# Fitting an antibody to an elongation factor domain

The starting design is an antibody Fv resting against the strands and neighbouring loops of its target, a translation elongation factor EFTu/EF1A C-terminal domain-containing protein from a Flavobacteriales bacterium. All structures and binding changes here are a model's predictions, not observations.

Target: MSTSSEIFAQIAFLSTKNGGRSVPFGQGFSPKLVFDSSPCEYFTIFNLSDSDTLFPGDQIKLQLQIKGNPGIHLHKGASFILLEGQRTIGSGTIMDILSEQ

Starting design: VH: DVQLQESGPSLVKPSQTLSLTCSVTGDSITKLVNSWIRKFPGNRLEYMGYVFGDDYTYYNPSLKSRISITRDTSKNQYYLDLNSVTTEDTATYYCANALLEYWGQGTLVTVSA VL: DIVLTQSPATLSVTPGNSVSLSCRASQSLNIIVHWYQQKSHESPRLLIKFASRLASGIPSRFSGSGSGTDFTLSINSVETEDFGMYFCQQERLNSITFGGGTKLEIK

Numbering runs sequentially along each chain, not by an antibody scheme. Binder residues are marked VH or VL; unmarked residues belong to the target. VH lies against Q10, Q59, T93 and M95, VL reaches D52, I60 and L98, and both meet F8, K61 and D96. Each mutant is made from the best design so far, the baseline, and compared with it.

## CDR-H2 and CDR-L3

VH Y50 hydrogen-bonds to Q10 and lies against K61, VH Y56 rests on Q59, and VH G53 has no steady contact. Would VH Y50L/G53Y/Y56L be expected to raise or lower binding? Lower it greatly, most likely. No reliable pose emerges. Leucine cannot supply tyrosine's hydrogen bond, which may contribute.

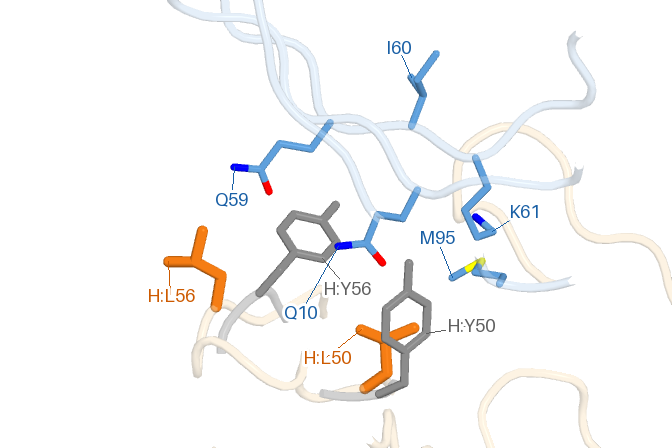
VH Y50L/Y56L on the baseline pose near Q10, Q59 and K61, with old side chains gray, new ones orange and target residues blue. Dashes in these pictures mark polar contacts in a single prediction; a bond that most other predictions lack is treated as absent in the text.

VH L99 nestles against F8, M95 and D96, and VL E91 against F8 and K61. Could VH Y50T/L99V with VL E91Y give a tighter hold? No, a far looser one is predicted. The placement becomes uncertain, perhaps because the shorter VH side chains leave gaps while K61 loses an acidic neighbour.

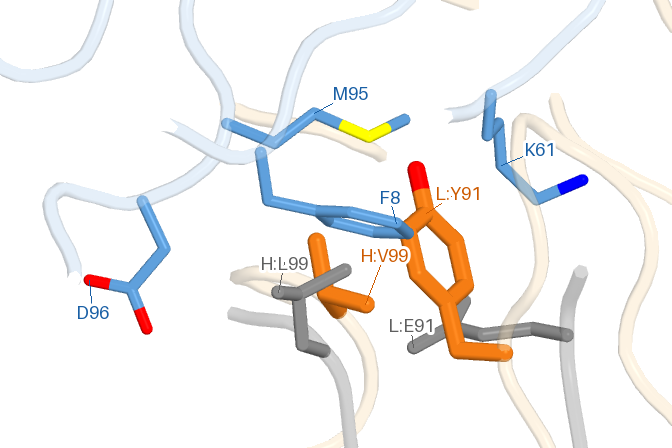
VH L99V and VL E91Y on the baseline pose, near F8, K61, M95 and D96.

VL R53 touches L98, VL R92 forms a salt bridge with D52, and VL L93 contacts I60 and L62 while bonding backbone to backbone with K61. Is the binder improved by VL R53Q/R92K/L93G? It appears not; predicted binding worsens sharply, with no dependable pose. Glycine removes the leucine's packing and may loosen the backbone that meets K61.

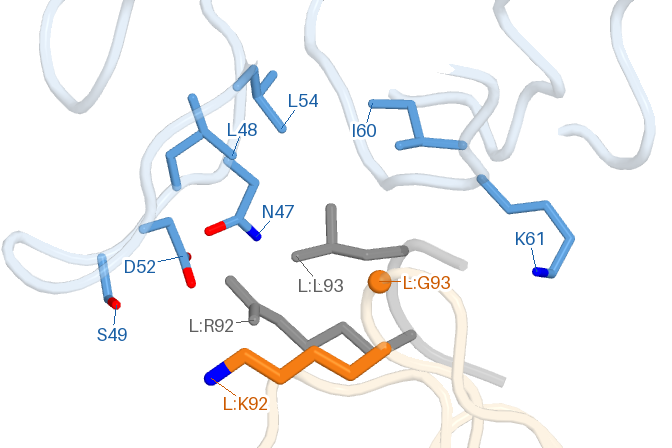
VL R92K/L93G on the baseline pose, near D52, I60 and K61.

VL I31 only grazes Q63, while VL E91 and VL R92 sit by K61 and D52. Does the VL I31Q/E91D/R92Y mutant bind more tightly? Yes, it is predicted to, and it becomes the baseline. VL D91 forms a salt bridge with K61, VL Y92 lies against D52 and hydrogen-bonds to it, and VL Q31 has no steady contact. Elsewhere, the VH T57 backbone bonds to Q59 and VL R53 pairs with E6. The shorter acid may meet the lysine better, though the substitutions share the credit.

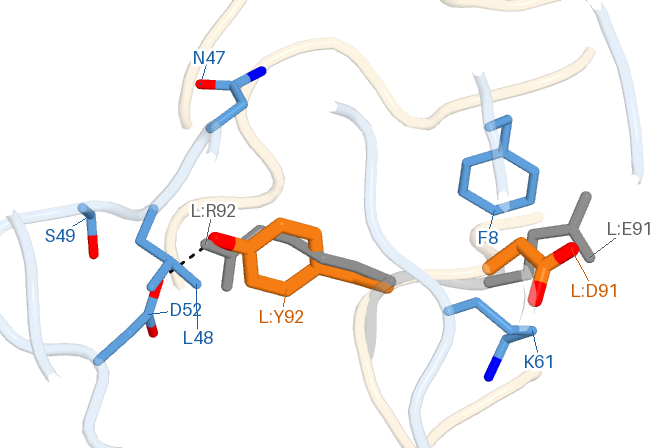
VL E91D/R92Y with F8, D52 and K61.

VL F50 covers F8, D96 and L98; VL D91 and VH Y50 flank K61. Should VH Y50D with VL F50Y/D91Y raise or lower binding? Lower it steeply, the model suggests. VH D50 pairs with K61 but gives up Q10. VL Y50 bonds to D96 but leaves F8, VL Y91 packs without a salt bridge, and a VL L93 bond to K61 disappears. Relocating the acid apparently cannot offset these losses.

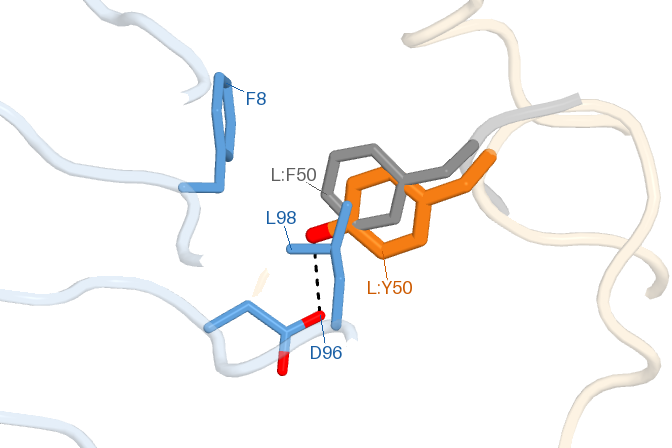
VL F50Y with F8, D96 and L98.

## The VL loops around F8 and K61

VL I32 leans on F8, and VL S95 just brushes K61. Could VL I32L/S95A tighten the hold? No, the computed hold is much looser. The model finds no convincing pose, so the cause is unclear; leucine's different branching may fit F8 poorly.

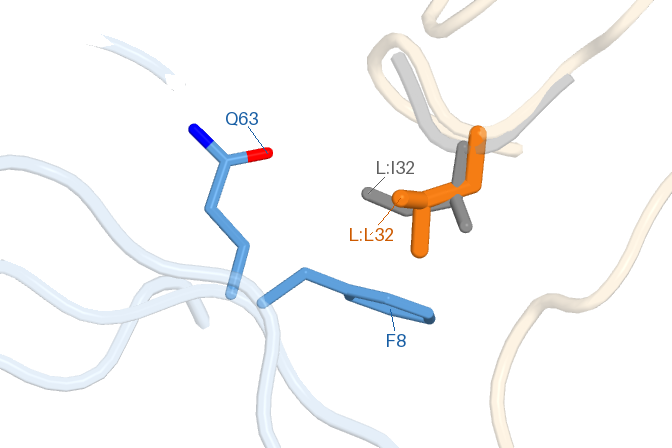
VL I32L with F8 and Q63.

VH Y50 bonds to Q10, VL F50 covers F8, and VL Y92 bonds to D52. Does VH Y50H with VL F50Y/Y92L improve the binder? It appears not; modelled binding falls heavily and the pose is unresolved. Leucine cannot bond to D52, and histidine may fall short of the tyrosine's reach.

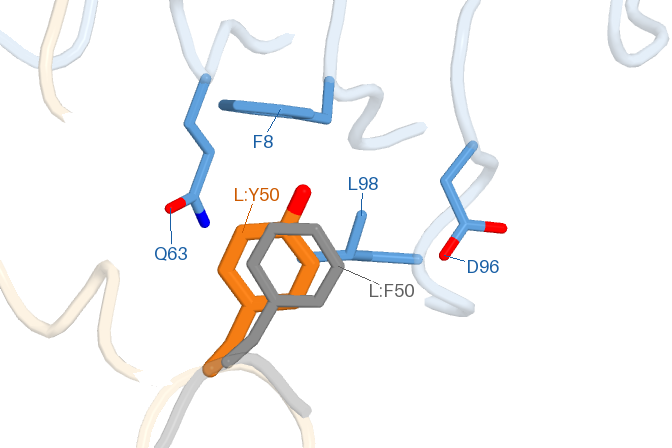
VL F50Y on the baseline pose, near F8, D96 and L98.

VL L93 now rests on L54 and I60, with VL S95 and VH Y50 near K61. Does the mutant combining VH Y50H and VL L93A/S95T bind more tightly? No; binding is expected to be far weaker. No pose is trustworthy. Alanine is probably too small for the hydrophobic patch, although VH H50 could also be responsible.

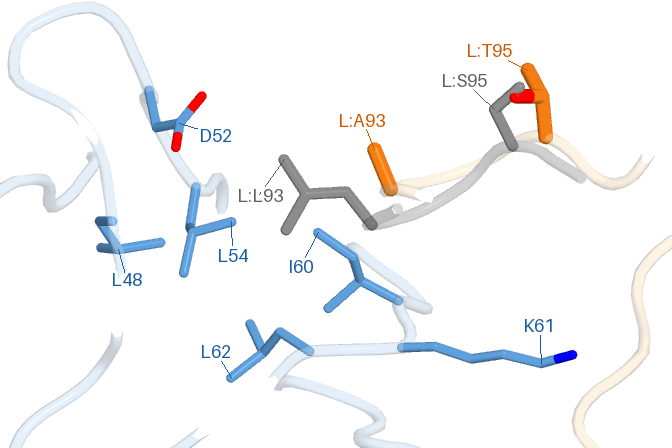
VL L93A/S95T with L54, I60 and K61.

VH Y56 spans Q10, A12 and Q59 and hydrogen-bonds to S91; VL D91 and VL L93 both engage K61. Would VH Y56F with VL D91H/L93M be expected to raise or lower binding? Lower it considerably, most likely. The complex does not settle into a clear pose. Removing the acid that pairs with K61 is one plausible cause.

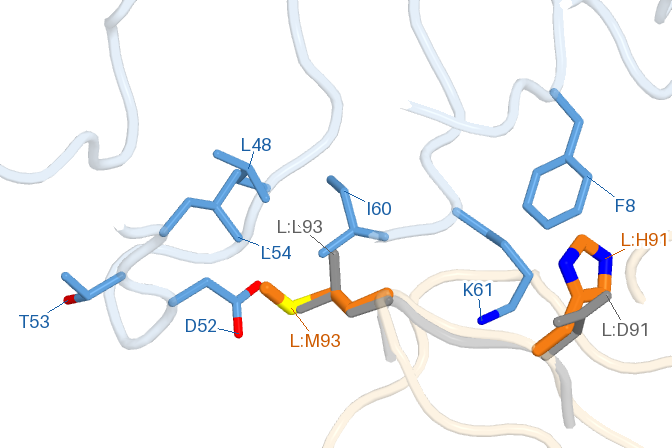
VL D91H/L93M on the baseline pose, near F8, L54, I60 and K61.

## CDR-H2, CDR-L2 and their neighbours

VL R53 pairs with E6 and touches L98, while VH Y56 lies over Q10 and Q59. Could VH Y56S with VL R53Q give a tighter hold? No, a far looser hold is predicted. Both new side chains hardly reach the target, the binder shifts, and VH T57 loses its bond to Q59. Giving up both contact sites with nothing in return may explain it.

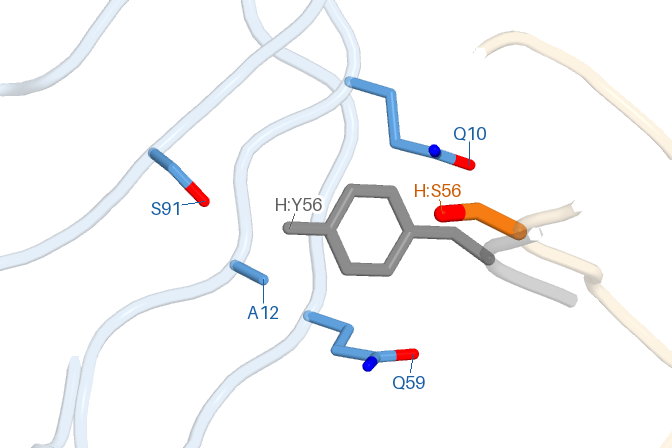
VH Y56S with Q10, A12, Q59 and S91.

VH V33 rests on M95, and VH Y56 still bonds to S91. Is the binder improved by VH V33E/Y56S? It appears so in the prediction, and this mutant becomes the baseline. VH E33 keeps the M95 contact and adds a salt bridge to K61. VH S56 only skims the surface, but VH Y50 gains a bond to Q59 and VH L32 reaches K76 and M95. Since the serine also appeared in the previous mutant, the new acid is the likelier source of the gain.

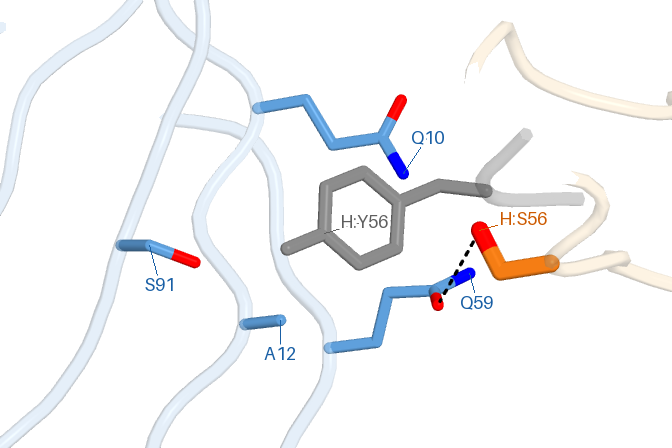
VH Y56S with Q10, A12, Q59 and S91.

VH K31 lightly touches G77 and T93, and VH Y50 bonds to Q10 and Q59. Does the VH K31S/Y50R mutant bind more tightly? No; computed binding is much weaker. VH S31 makes no steady contact, and VH R50 loses the tyrosine's bonds while placing a positive charge beside K61, which probably repels it.

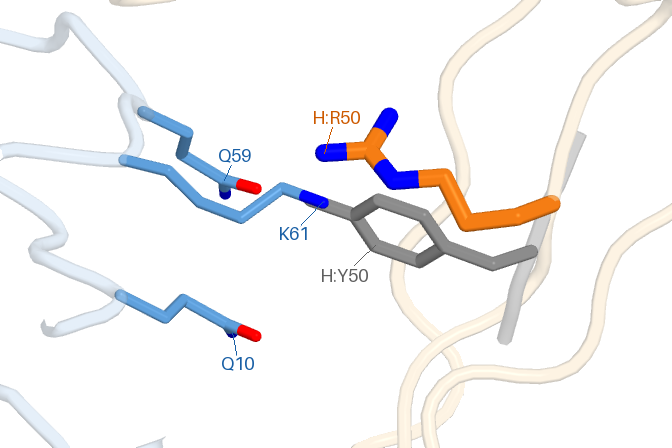
VH Y50R with Q10, Q59 and K61.

VL R53 now rests on L98 and bonds to its backbone; VH D55 and VL A55 have no steady contacts. Should VH D55G with VL R53Q/A55L raise or lower binding? Raise it, the model suggests, and the baseline takes these substitutions. VL Q53 scarcely meets L98, the other new residues stay clear of the target, and VL I32 gains contact with Q63. The contacts do not explain the gain, but the arginine seems dispensable here.

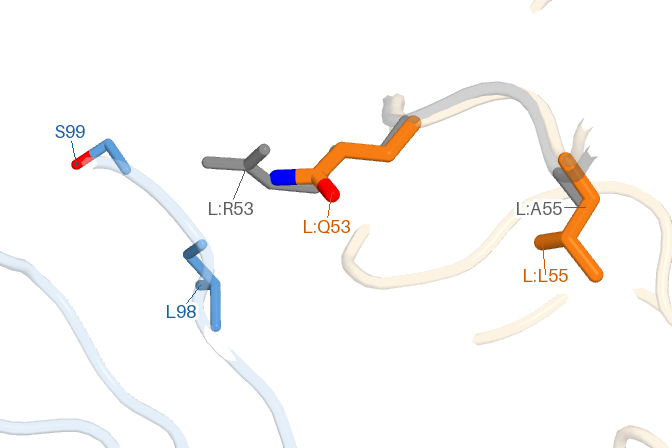
VL R53Q/A55L with L98 and S99.

## CDR-H1, CDR-L1 and CDR-L3

VH L32 touches M95, VL Q31 now bonds to Q63, and VL L93 sits among L48, D52, L54 and I60. Could VH L32F with VL Q31N/L93W tighten the hold? No, the predicted hold is far looser, and no credible pose remains. Tryptophan may overfill the leucine's niche, and asparagine may not reach Q63.

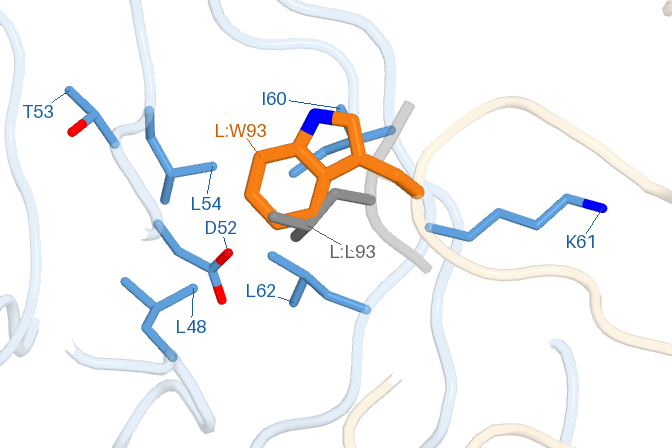
VL L93W with L48, D52, L54 and I60.

With VH L32 on M95, VH Y50 on K61 and VL L93 in that niche, does VH L32I/Y50R with VL L93M improve the binder? It appears not; modelled binding drops sharply. VH I32 leaves M95, and VL M93 keeps the backbone bond but loses the packing. VH R50 bonds to Q10 yet again sits near K61. Repulsion and poorer packing probably combine.

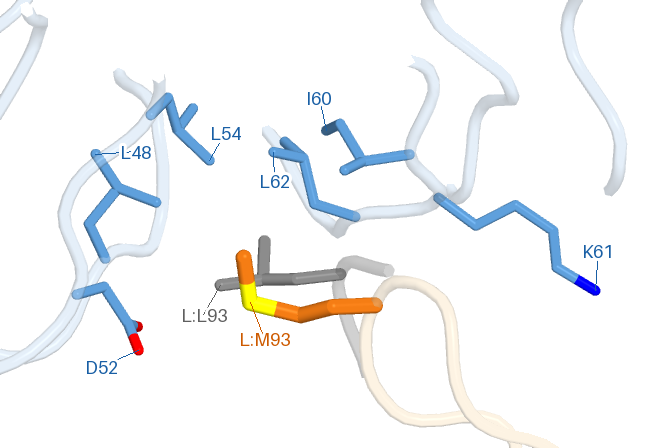
VL L93M with L48, L54, I60 and K61.

Neither VL L29 nor VL V33 steadily touches the target. Does the VL L29V/V33L mutant bind more tightly? No, predicted binding is essentially unchanged, and the baseline stays. The new residues also stay off the target, and VL I32 loses Q63. Conservative swaps away from the contact surface seem to matter little here.

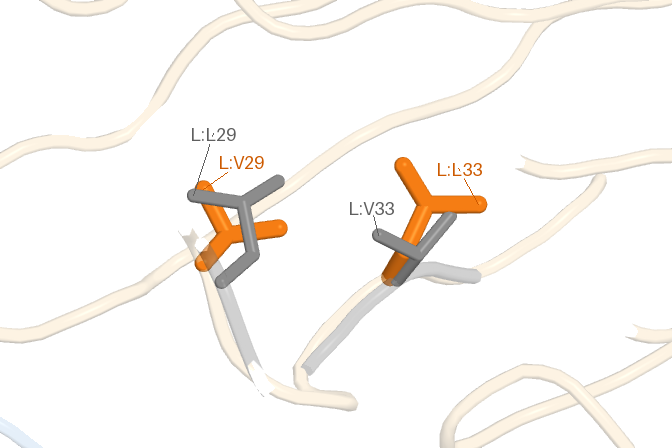
VL L29V/V33L, with no target residue close enough to be drawn.

VH E33 pairs with K61, VH S56 now bonds to Q59, and VL I96 grazes K61. Would VH E33Y/S56T with VL I96T be expected to raise or lower binding? Lower it greatly, most likely. VH Y33 lies on Q10 and M95, apparently displacing VH F52 from both, and VH T56 loses the Q59 bond. VL T96 hydrogen-bonds to K61, probably a poor replacement for the salt bridge.

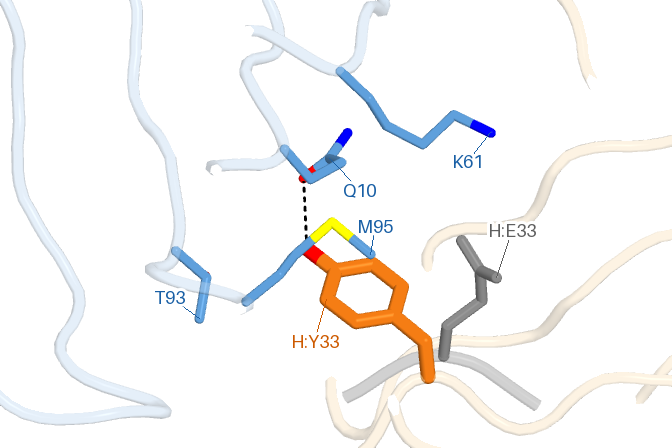
VH E33Y with Q10, K61, T93 and M95.

VH E33 and VL D91 both pair with K61, and VL N30 bonds to the N47 backbone. Could VH E33R with VL N30S/D91N give a tighter hold? No, a much looser one is computed, without a reliable pose. The lysine loses its acidic partners and probably faces a repelling arginine.

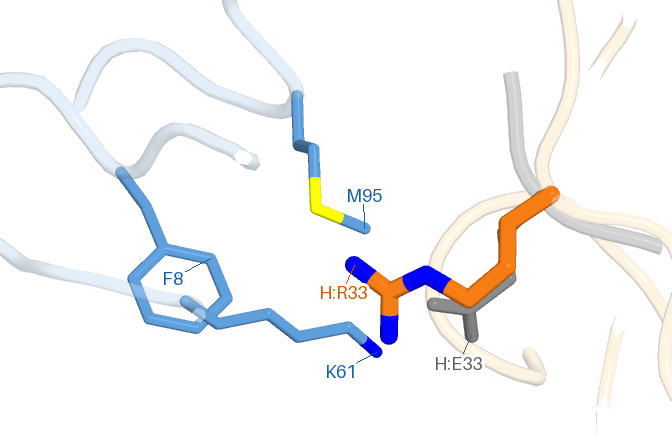
VH E33R on the baseline pose, near F8, K61 and M95.

## The interface as a whole

The best design carries VH V33E/D55G/Y56S and VL I31Q/R53Q/A55L/E91D/R92Y. It is predicted to bind far better than the start, with a confidently modelled interface.

Final design: VH: DVQLQESGPSLVKPSQTLSLTCSVTGDSITKLENSWIRKFPGNRLEYMGYVFGDGSTYYNPSLKSRISITRDTSKNQYYLDLNSVTTEDTATYYCANALLEYWGQGTLVTVSA VL: DIVLTQSPATLSVTPGNSVSLSCRASQSLNQIVHWYQQKSHESPRLLIKFASQLLSGIPSRFSGSGSGTDFTLSINSVETEDFGMYFCQQDYLNSITFGGGTKLEIK

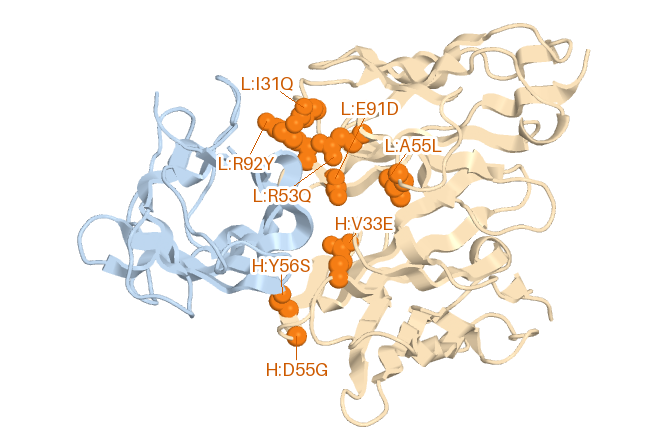
The final complex, with the target pale blue, the binder pale orange and side chains that differ from the start as orange spheres.

Because substitutions came in groups, preferences at single positions are inferences. The predictions favor acids around K61, with glutamate at VH 33 and aspartate at VL 91. They favor tyrosine at VH 50, bonding to Q10 and Q59, and at VL 92, bonding to D52. Leucine suits VL 93, filling the niche by L48, L54 and I60 while its backbone bonds to K61.

The nonpolar surface of F8, M95 and L98 is covered by hydrophobic side chains: VH L32, VH F52, VH L99, VL I32 and VL F50. Polar contacts complete the fit, from VH S56 and the VH T57 backbone to Q59, VL N30 to N47, VL Q31 to Q63, and VL K49 to D96.

The predictions argue against placing positive charge beside K61, removing its acidic partners, or replacing VH Y50 or VL L93. Every mutant that did any of these is modelled to bind far more weakly.